# Editing a nanobody against a helix-turn-helix protein

The target is a TFIIEalpha/SarR/Rpc3 HTH domain-containing protein, or one domain of it: MNTYNEKEIIHYPNLRTMLMVEKILRDADKMIDREELKRRLPTKVMHQTLNLILKYLEEKGMIIDSHKGILWIYNPSPKLKKAIENAREI

The starting binder is a nanobody (VHH): QVQLVESGGGLVQAGDSLRLSCAASGRTDSLWYMGWFRQAPGKERERVASIELDDGSTDYADSVKGRFTISRDNAKRTLYLQMNTLKPEDTAVYYCAAVDNSQRPYWGQGTQVTVSS

This is the structural model for those sequences.
């Protein structure tokens, strides 16, 4: 594992870019891949910058980054999320 | 719909081991992802460990690698987290999560783990 060896060299993403990535993933109804995420961003984002943002969101349990794609999973209230899911069943 | 119920939390001393269980019920045959997440007081939730159910591949947060092991028992539809060499910084509410083939996430209500020094 080399995560700690990389932190002092990394190009930090600006706050605006991080919030835009978060919003795109949060507003998606479905799993999307990195190509689709890049298309939805209003500006070009370097590959390494996007990877840093996605790693952060994954570490915070906001997304799944998998071979199937990227999925928003964050729910600030598991109780509220359960209620919404039960309502959808009806 | 899928229901997830965590158990096995408690108060232990630093260096101890603990095993968490997450019992899944309902339409569990459509799940492709399960994982453990935790949230300490005043902190944001973080991923601890995950497993993709189709090929069994696992992933771990750096802070728990070598100490925690995720596993499951398909016969009982139960996800486990074996936590060894516990530290005070592992103190948190631990949540089980799952995702089905419609990409719908499900969350349990959590189980408290407290590690005293």
């Amino acid at each position: 594992m080399n995560t700690y060896n990389e932190k002092e060299i990394i190009h930090y993403p600006n706050l605006r870019t991080m919030l835009m990535v978060e919003k795109i993933l949060r507003d998606a109804d479905k799993m999307i891949d990195r190509e689709e995420l890049k298309r939805r961003l209003p500006t070009k984002v370097m590959h390494q910058t996007l990877n840093l943002i996605l790693k952060y969101l994954e570490e915070k349990g906001m997304i799944i980054d998998s071979h199937k794609g990227i999925l928003w999973i964050y729910n600030p209230s598991p109780k509220l999320k359960k209620a919404i899911e039960n309502a959808r069943e009806i | 719909q899928v229901q997830l119920v965590e158990s096995g939390g408690g108060l232990v001393q630093a260096g101890d081991s603990l095993r968490l269980s997450c019992a899944a019920s309902g339409r569990t045959d459509s799940l492709w992802y399960m994982g453990w997440f935790r949230q300490a007081p005043g902190k944001e939730r973080e991923r601890v460990a995950s497993i993709e159910l189709d090929d069994g591949s696992t992933d771990y947060a750096d802070s728990v690698k070598g100490r925690f092991t995720i596993s499951r028992d398909n016969a009982k539809r139960t996800l486990y987290l074996q936590m060894n060499t516990l530290k005070p910084e592992d103190t948190a509410v631990y949540y089980c999560a799952a995702v089905d083939n419609s990409q719908r996430p499900y969350w349990g209500q959590g189980t408290q783990v407290t590690v005293s020094s």

The site includes the target's helical Glu58 and Glu59, strand residues Ile64, Asp65, Ser66, Leu71 and Trp72, and loop residues Asp29, Met31, His67, Lys68 and Ile73. Numbering runs sequentially along each chain, without an antibody scheme.

Every structure and binding outcome here is computed rather than measured. Each mutant is compared with the parent, the best design so far, and all edits are in the binder.

## 1. Positions 32, 99 and 105

Problem: Does changing tryptophan 32 to asparagine, valine 99 to leucine and proline 105 to tyrosine weaken binding?

Solution: No, predicted binding looks unaffected, and the parent stays. In CDR1, Trp32 lies against the target's Met31, Ser66 and Lys68, whereas Asn32 only grazes Lys68. In CDR3, Leu99 keeps the target's Ile64 but loses Leu71, and Tyr105 meets Ile73 as proline does. A new salt bridge from binder Arg47 to target Glu58 may offset the losses.

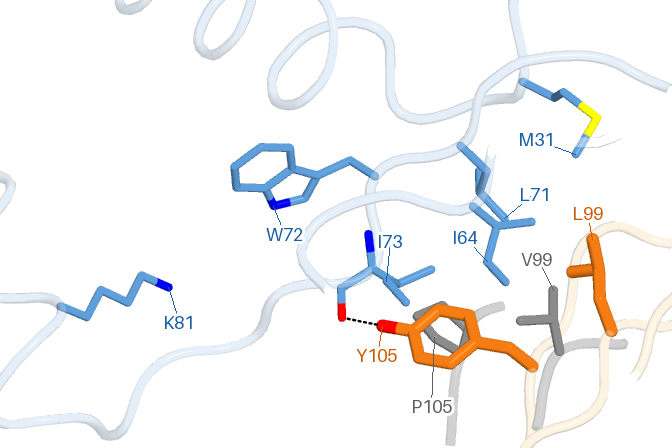
Valine 99 to leucine and proline 105 to tyrosine near target Ile64, Leu71 and Ile73, with old side chains gray, new ones orange and target residues blue. Only one of the repeated predictions is pictured each time, with dashes for its possible hydrogen bonds; the text counts only contacts that most of the models share.

## 2. Position 103

Problem: Would glutamine 103 to leucine help or hurt the interaction?

Solution: Hurt, the prediction says, so it is dropped. Gln103 in CDR3 rests on the target's Met31 and Leu71. Leucine might seem suited to these hydrophobic neighbours, yet the mutant cannot be placed reliably. Glutamine's reach or polar tip may matter.

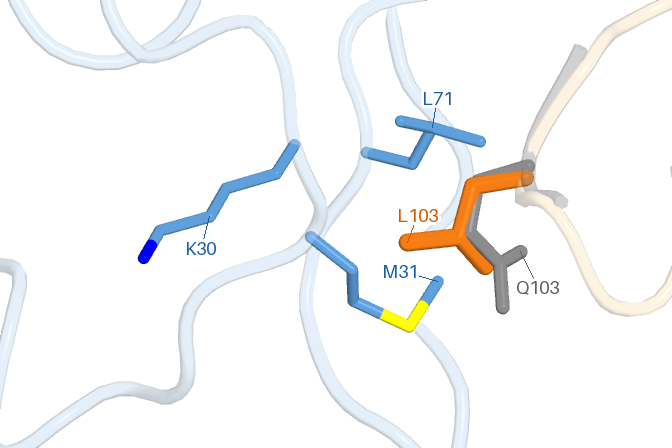
Glutamine 103 to leucine beside target Lys30, Met31 and Leu71.

## 3. Position 59

Problem: Is aspartate 59 to lysine expected to enhance or reduce affinity?

Solution: It is expected to enhance it greatly, and this mutant becomes the parent. Asp59 in CDR2 puts a negative charge beside the target's Glu58. Lys59 lies along that glutamate, forms a salt bridge with it and hydrogen-bonds to the backbone of target Asp65. Turning repulsion into attraction probably outweighs the contacts that binder Pro105 and Trp107 lose with Ile73.

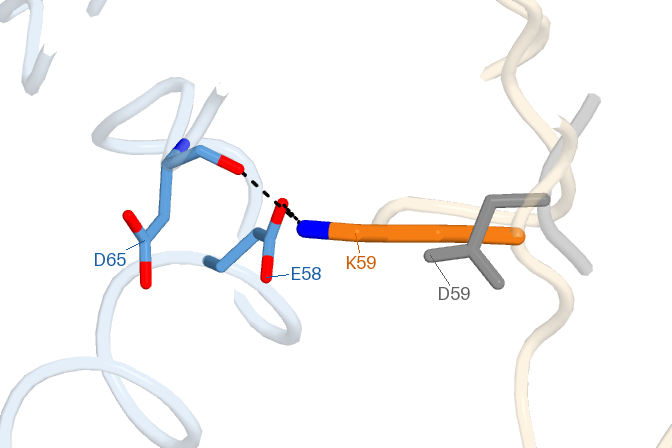
Aspartate 59 to lysine with target Glu58 and Asp65.

## 4. Position 33

Problem: Does the tyrosine 33 to histidine mutant retain less affinity than the parent?

Solution: Yes, it is predicted to retain less and is set aside. Both rings sit on the target's Ile64 from CDR1, so the contacts alone do not explain the loss. The smaller, more polar histidine may cover that hydrophobic side chain less well.

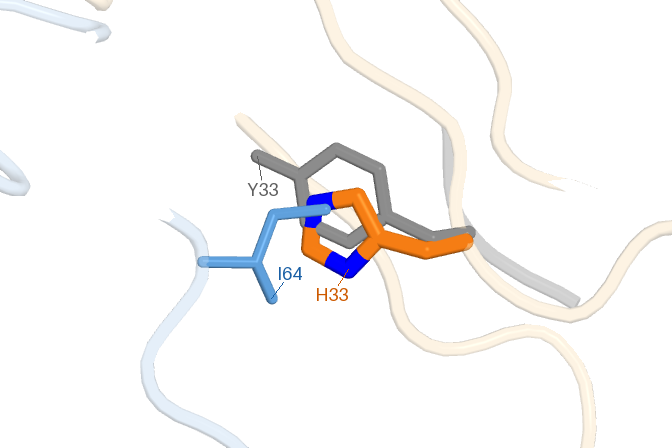
Tyrosine 33 to histidine next to target Ile64.

## 5. Position 55

Problem: Does the aspartate 55 to lysine mutant bind more tightly than the parent?

Solution: No, about as tightly in the model, and the parent stands. Asp55 in CDR2 only brushes the target's His67. The longer lysine leans on it but makes no salt bridge, which may be why this charge reversal brings no benefit.

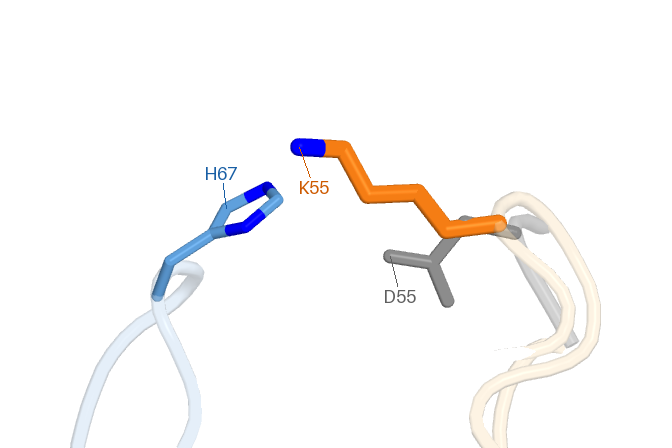
Aspartate 55 to lysine near target His67.

## 6. Positions 33, 52 and 105

Problem: Does changing tyrosine 33 to glycine, glutamate 52 to lysine and proline 105 to methionine weaken binding?

Solution: Yes, predicted binding falls sharply, and the edits are discarded. No dependable binding arrangement emerges. In the parent, Glu52 in CDR2 skims the target's Ser66 and His67, and Pro105 skims Ile73. Stripping Tyr33's ring from Ile64 is a plausible cause, but the three effects cannot be separated.

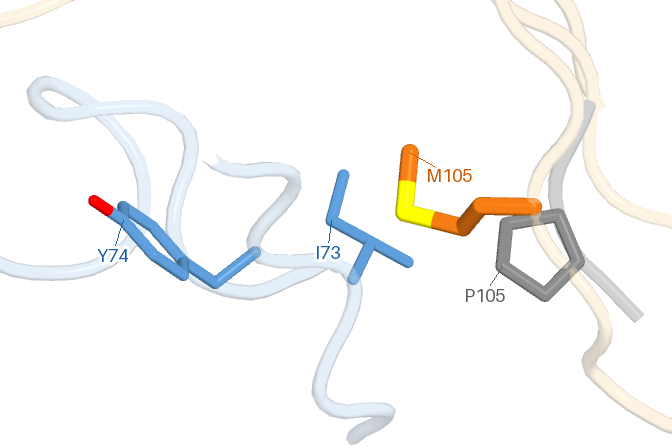
Proline 105 to methionine near target Ile73 and Tyr74, with the mutant laid onto the parent's pose.

## 7. Positions 32, 33 and 52

Problem: Would tryptophan 32 to valine, tyrosine 33 to histidine and glutamate 52 to tyrosine together help or hurt?

Solution: They are predicted to hurt badly, and none is kept. The mutant has no convincing placement on the target. His33 is already unfavourable alone, and shrinking Trp32 may further erode CDR1's coverage of the target's Met31, Ser66 and Lys68. Tyr52's own effect is unknown here.

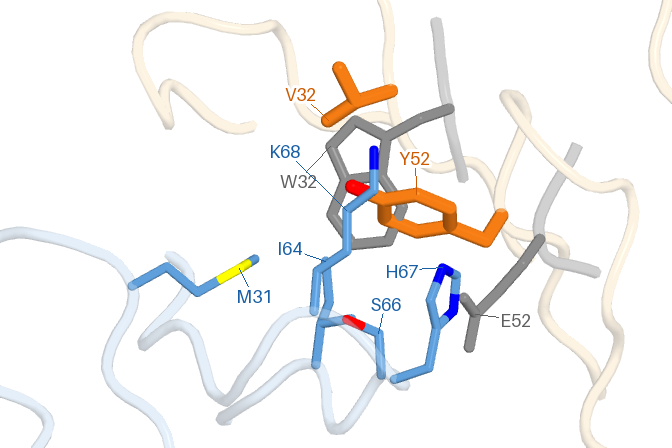
Glutamate 52 to tyrosine and tryptophan 32 to valine with target Met31, Ile64, Ser66, His67 and Lys68.

## 8. Position 59

Problem: Is lysine 59 to tyrosine expected to enhance or reduce affinity?

Solution: It is expected to reduce it greatly, so lysine stays. Tyr59 loses the salt bridge to target Glu58 and the hydrogen bond to Asp65, and hardly reaches Glu59. Since tyrosine is neutral, avoiding repulsion appears insufficient: this acidic patch seems to reward a positive charge.

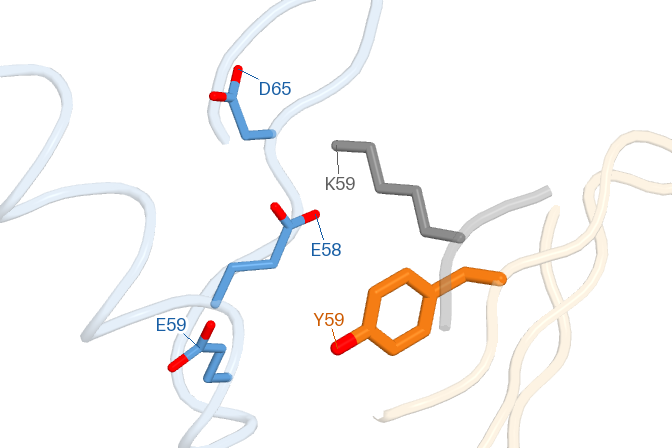
Lysine 59 to tyrosine with target Glu58, Glu59 and Asp65.

## 9. Positions 32, 57 and 105

Problem: With tryptophan 32 to alanine, serine 57 to tryptophan and proline 105 to phenylalanine, does the mutant retain less affinity?

Solution: Yes, it retains less in the prediction and is not adopted. The binder shifts on the target. Ala32 keeps only the target's Lys68, and Trp57 in CDR2 just grazes His67, where serine has no lasting contact. Phe105 spreads over Ile64, Leu71 and Ile73, apparently without making up for the other changes.

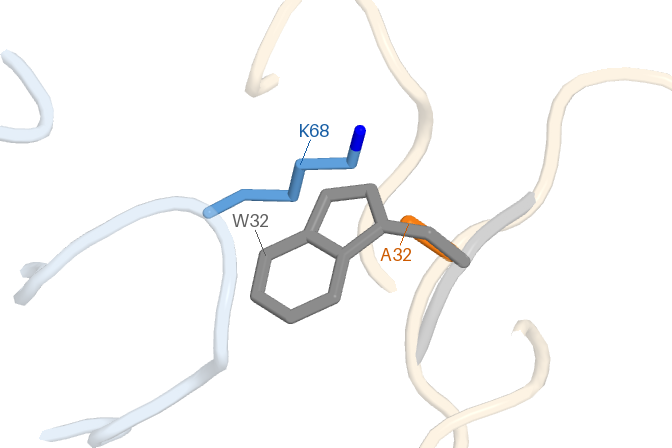
Tryptophan 32 to alanine near target Lys68, with the parent laid onto the mutant's pose.

## 10. Position 105

Problem: Does the proline 105 to arginine mutant bind more tightly than the parent?

Solution: Yes, it is modelled to bind more tightly and becomes the parent. Where proline scarcely meets the target's Ile73, arginine lies across Leu71 and Ile73, forms a salt bridge with Asp29 and hydrogen-bonds to the Trp72 backbone. Its long stem and charged tip seem to suit this mixed surface. Binder Gln103 and Trp107 also gain hydrogen bonds to the target backbone.

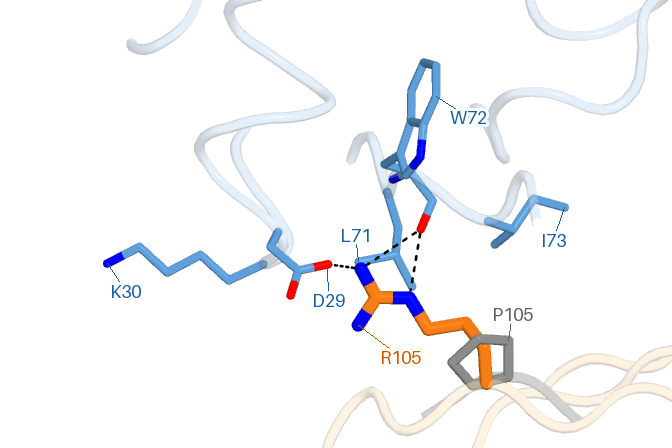
Proline 105 to arginine with target Asp29, Leu71, Trp72 and Ile73.

## 11. Position 54

Problem: Does aspartate 54 to threonine weaken binding?

Solution: No, computed binding looks unaffected, and aspartate remains. In this parent, Asp54 in CDR2 makes only glancing contact with the target's Lys68, and threonine makes no consistent contact. There is probably little here to lose.

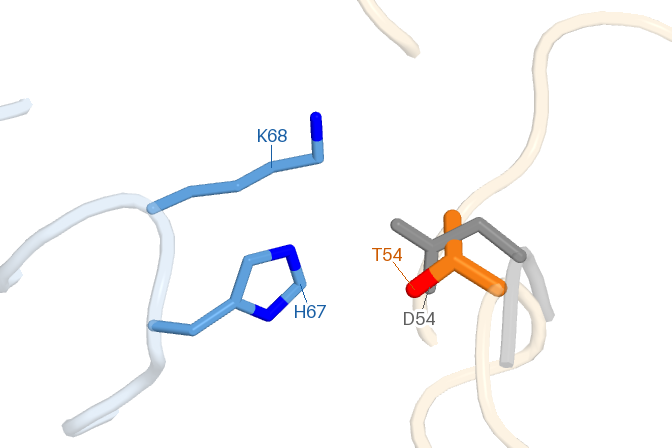
Aspartate 54 to threonine near target His67 and Lys68.

## 12. Positions 52, 55 and 102

Problem: Would glutamate 52 to phenylalanine, aspartate 55 to isoleucine and serine 102 to aspartate together help or hurt?

Solution: Help, by prediction, and all three pass into the new parent. Phe52 covers the target's Ile64, Ser66 and His67, while Ile55 and binder Trp32 also settle against His67. Position 102 in CDR3 has no lasting target contact either way. Replacing two loosely engaged acids with hydrophobic side chains plausibly improves the fit, though no single edit can be credited.

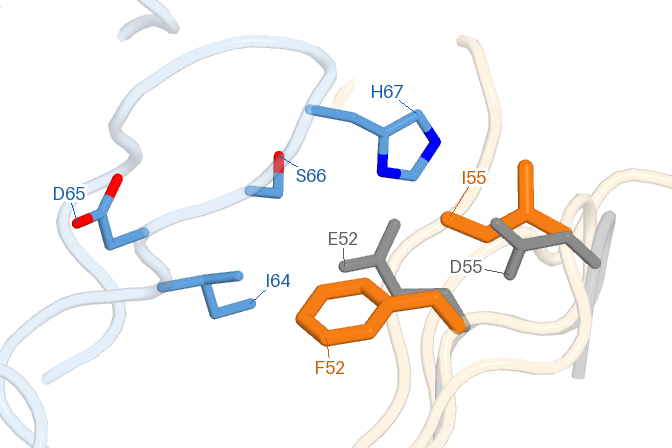
Glutamate 52 to phenylalanine and aspartate 55 to isoleucine with target Ile64, Ser66 and His67.

## 13. Position 33

Problem: Is tyrosine 33 to serine expected to enhance or reduce affinity?

Solution: It is expected to reduce it severely, so tyrosine stays. The mutant finds no reliable position on the target. Serine is probably too small to cover the target's Ile64; together with the histidine result, this suggests a need for a large aromatic ring.

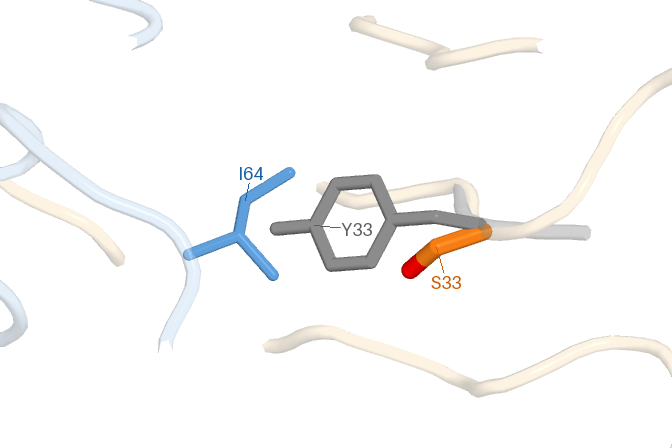
Tyrosine 33 to serine near target Ile64, with the mutant laid onto the parent's pose.

## 14. Position 105

Problem: Does the arginine 105 to leucine mutant retain less affinity than the parent?

Solution: No, it is predicted to retain about the same, and arginine is kept. Leucine holds on to the target's Ile73 but gives up Leu71 and the polar links to Asp29 and Trp72. Those links therefore seem dispensable in this parent. Packing on Ile73 may suffice, or a new salt bridge from binder Asp62 to target Lys55 may compensate.

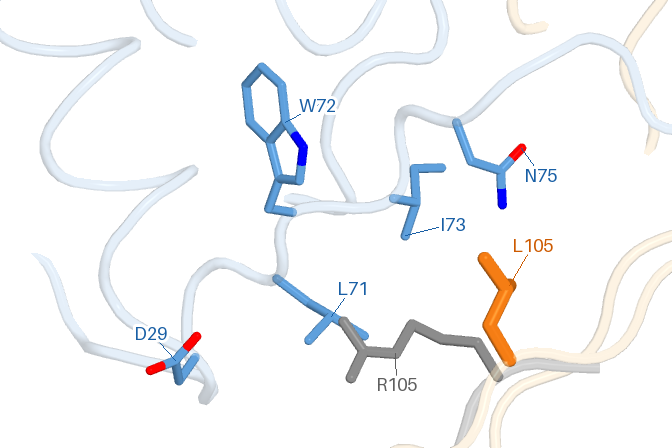
Arginine 105 to leucine with target Asp29, Leu71, Trp72 and Ile73.

## 15. Position 54

Problem: Does the aspartate 54 to tyrosine mutant bind more tightly than the parent?

Solution: No, less tightly in the model, and it is dropped. Since mutant 12, Asp54 hydrogen-bonds to the target's His67 and forms a salt bridge with Lys68. Tyrosine loses both bonds and only brushes Lys68, while binder Trp32 and Phe52 come off His67. Aspartate's new role may explain why this edit costs more than threonine does in the earlier parent.

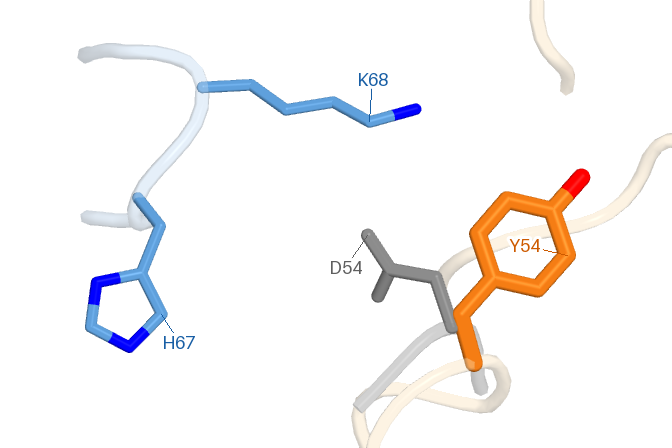
Aspartate 54 to tyrosine with target His67 and Lys68.

## 16. Position 59

Problem: Does lysine 59 to arginine weaken binding?

Solution: No, predicted binding is essentially unchanged, and lysine is retained. Arginine preserves the salt bridge to target Glu58 and the hydrogen bond to the Asp65 backbone. Either long, positive side chain appears to serve.

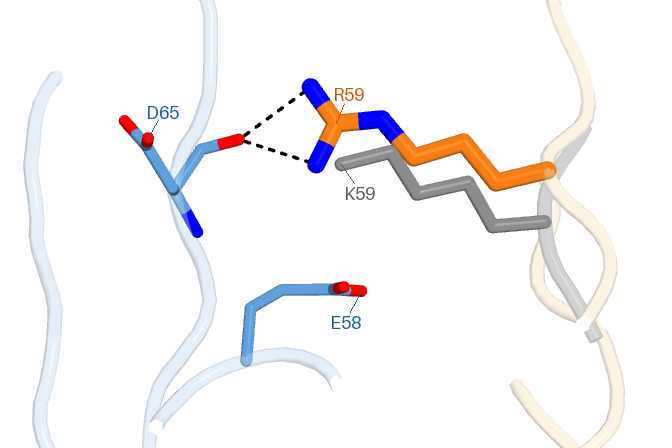
Lysine 59 to arginine with target Glu58 and Asp65.

## 17. Position 54

Problem: Would aspartate 54 to isoleucine help or hurt?

Solution: It is predicted to hurt, so the parent stands. Isoleucine cannot replace the polar bonds to the target's His67 and Lys68 and makes no stable contact. Binder Trp32, Phe52 and Ile55 all lose His67 too, suggesting that Asp54 helps hold this cluster together.

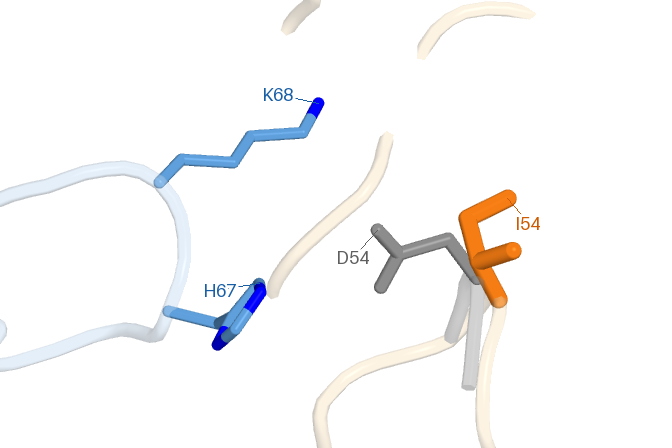
Aspartate 54 to isoleucine near target His67 and Lys68.

## 18. Position 52

Problem: Is phenylalanine 52 to tyrosine expected to enhance or reduce affinity?

Solution: It is expected to do neither, and phenylalanine stays. Tyrosine loses the target's Ile64 but still rests on Ser66 and His67. The shared ring seems to matter more than the added hydroxyl.

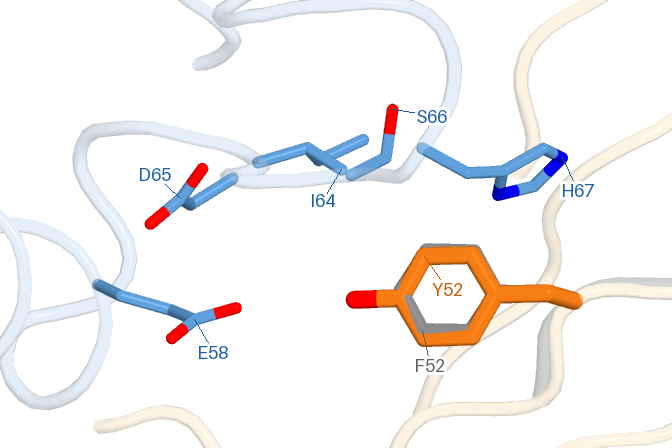
Phenylalanine 52 to tyrosine with target Ile64, Ser66 and His67.

## What this target wants

The best design is mutant 12, which carries Phe52, Ile55, Lys59, Asp102 and Arg105. Its interface is modelled with confidence, and its predicted binding is far better than that of the starting nanobody.

Its sequence is: QVQLVESGGGLVQAGDSLRLSCAASGRTDSLWYMGWFRQAPGKERERVASIFLDIGSTKYADSVKGRFTISRDNAKRTLYLQMNTLKPEDTAVYYCAAVDNDQRRYWGQGTQVTVSS

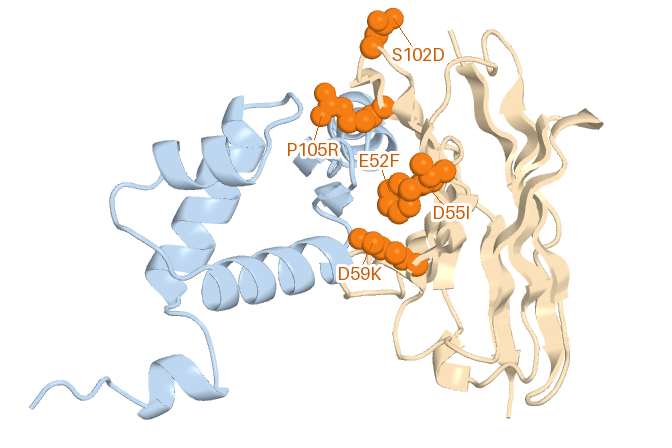
The final complex, with the target pale blue, the binder pale orange and side chains that differ from the start as orange spheres.

The predictions most strongly favour lysine or arginine at binder position 59, facing the target's Glu58, and Tyr33 over the target's Ile64. Around the target's Ser66, His67 and Lys68, they favour phenylalanine or tyrosine at 52 in company with Ile55, and Asp54 as a polar partner. Trp32 covers much of this patch, though it is never tested alone.

In CDR3, they favour keeping Gln103 against the target's Met31 and placing a longer side chain than proline on Ile73: arginine at 105 improves the design, and leucine later matches it. The unedited framework residues Phe37, Arg47 and Trp107 complete the modelled interface.

The predictions argue against aspartate or tyrosine at 59, smaller residues at 33, leucine at 103, and bulky uncharged replacements for Asp54 once it engages His67 and Lys68.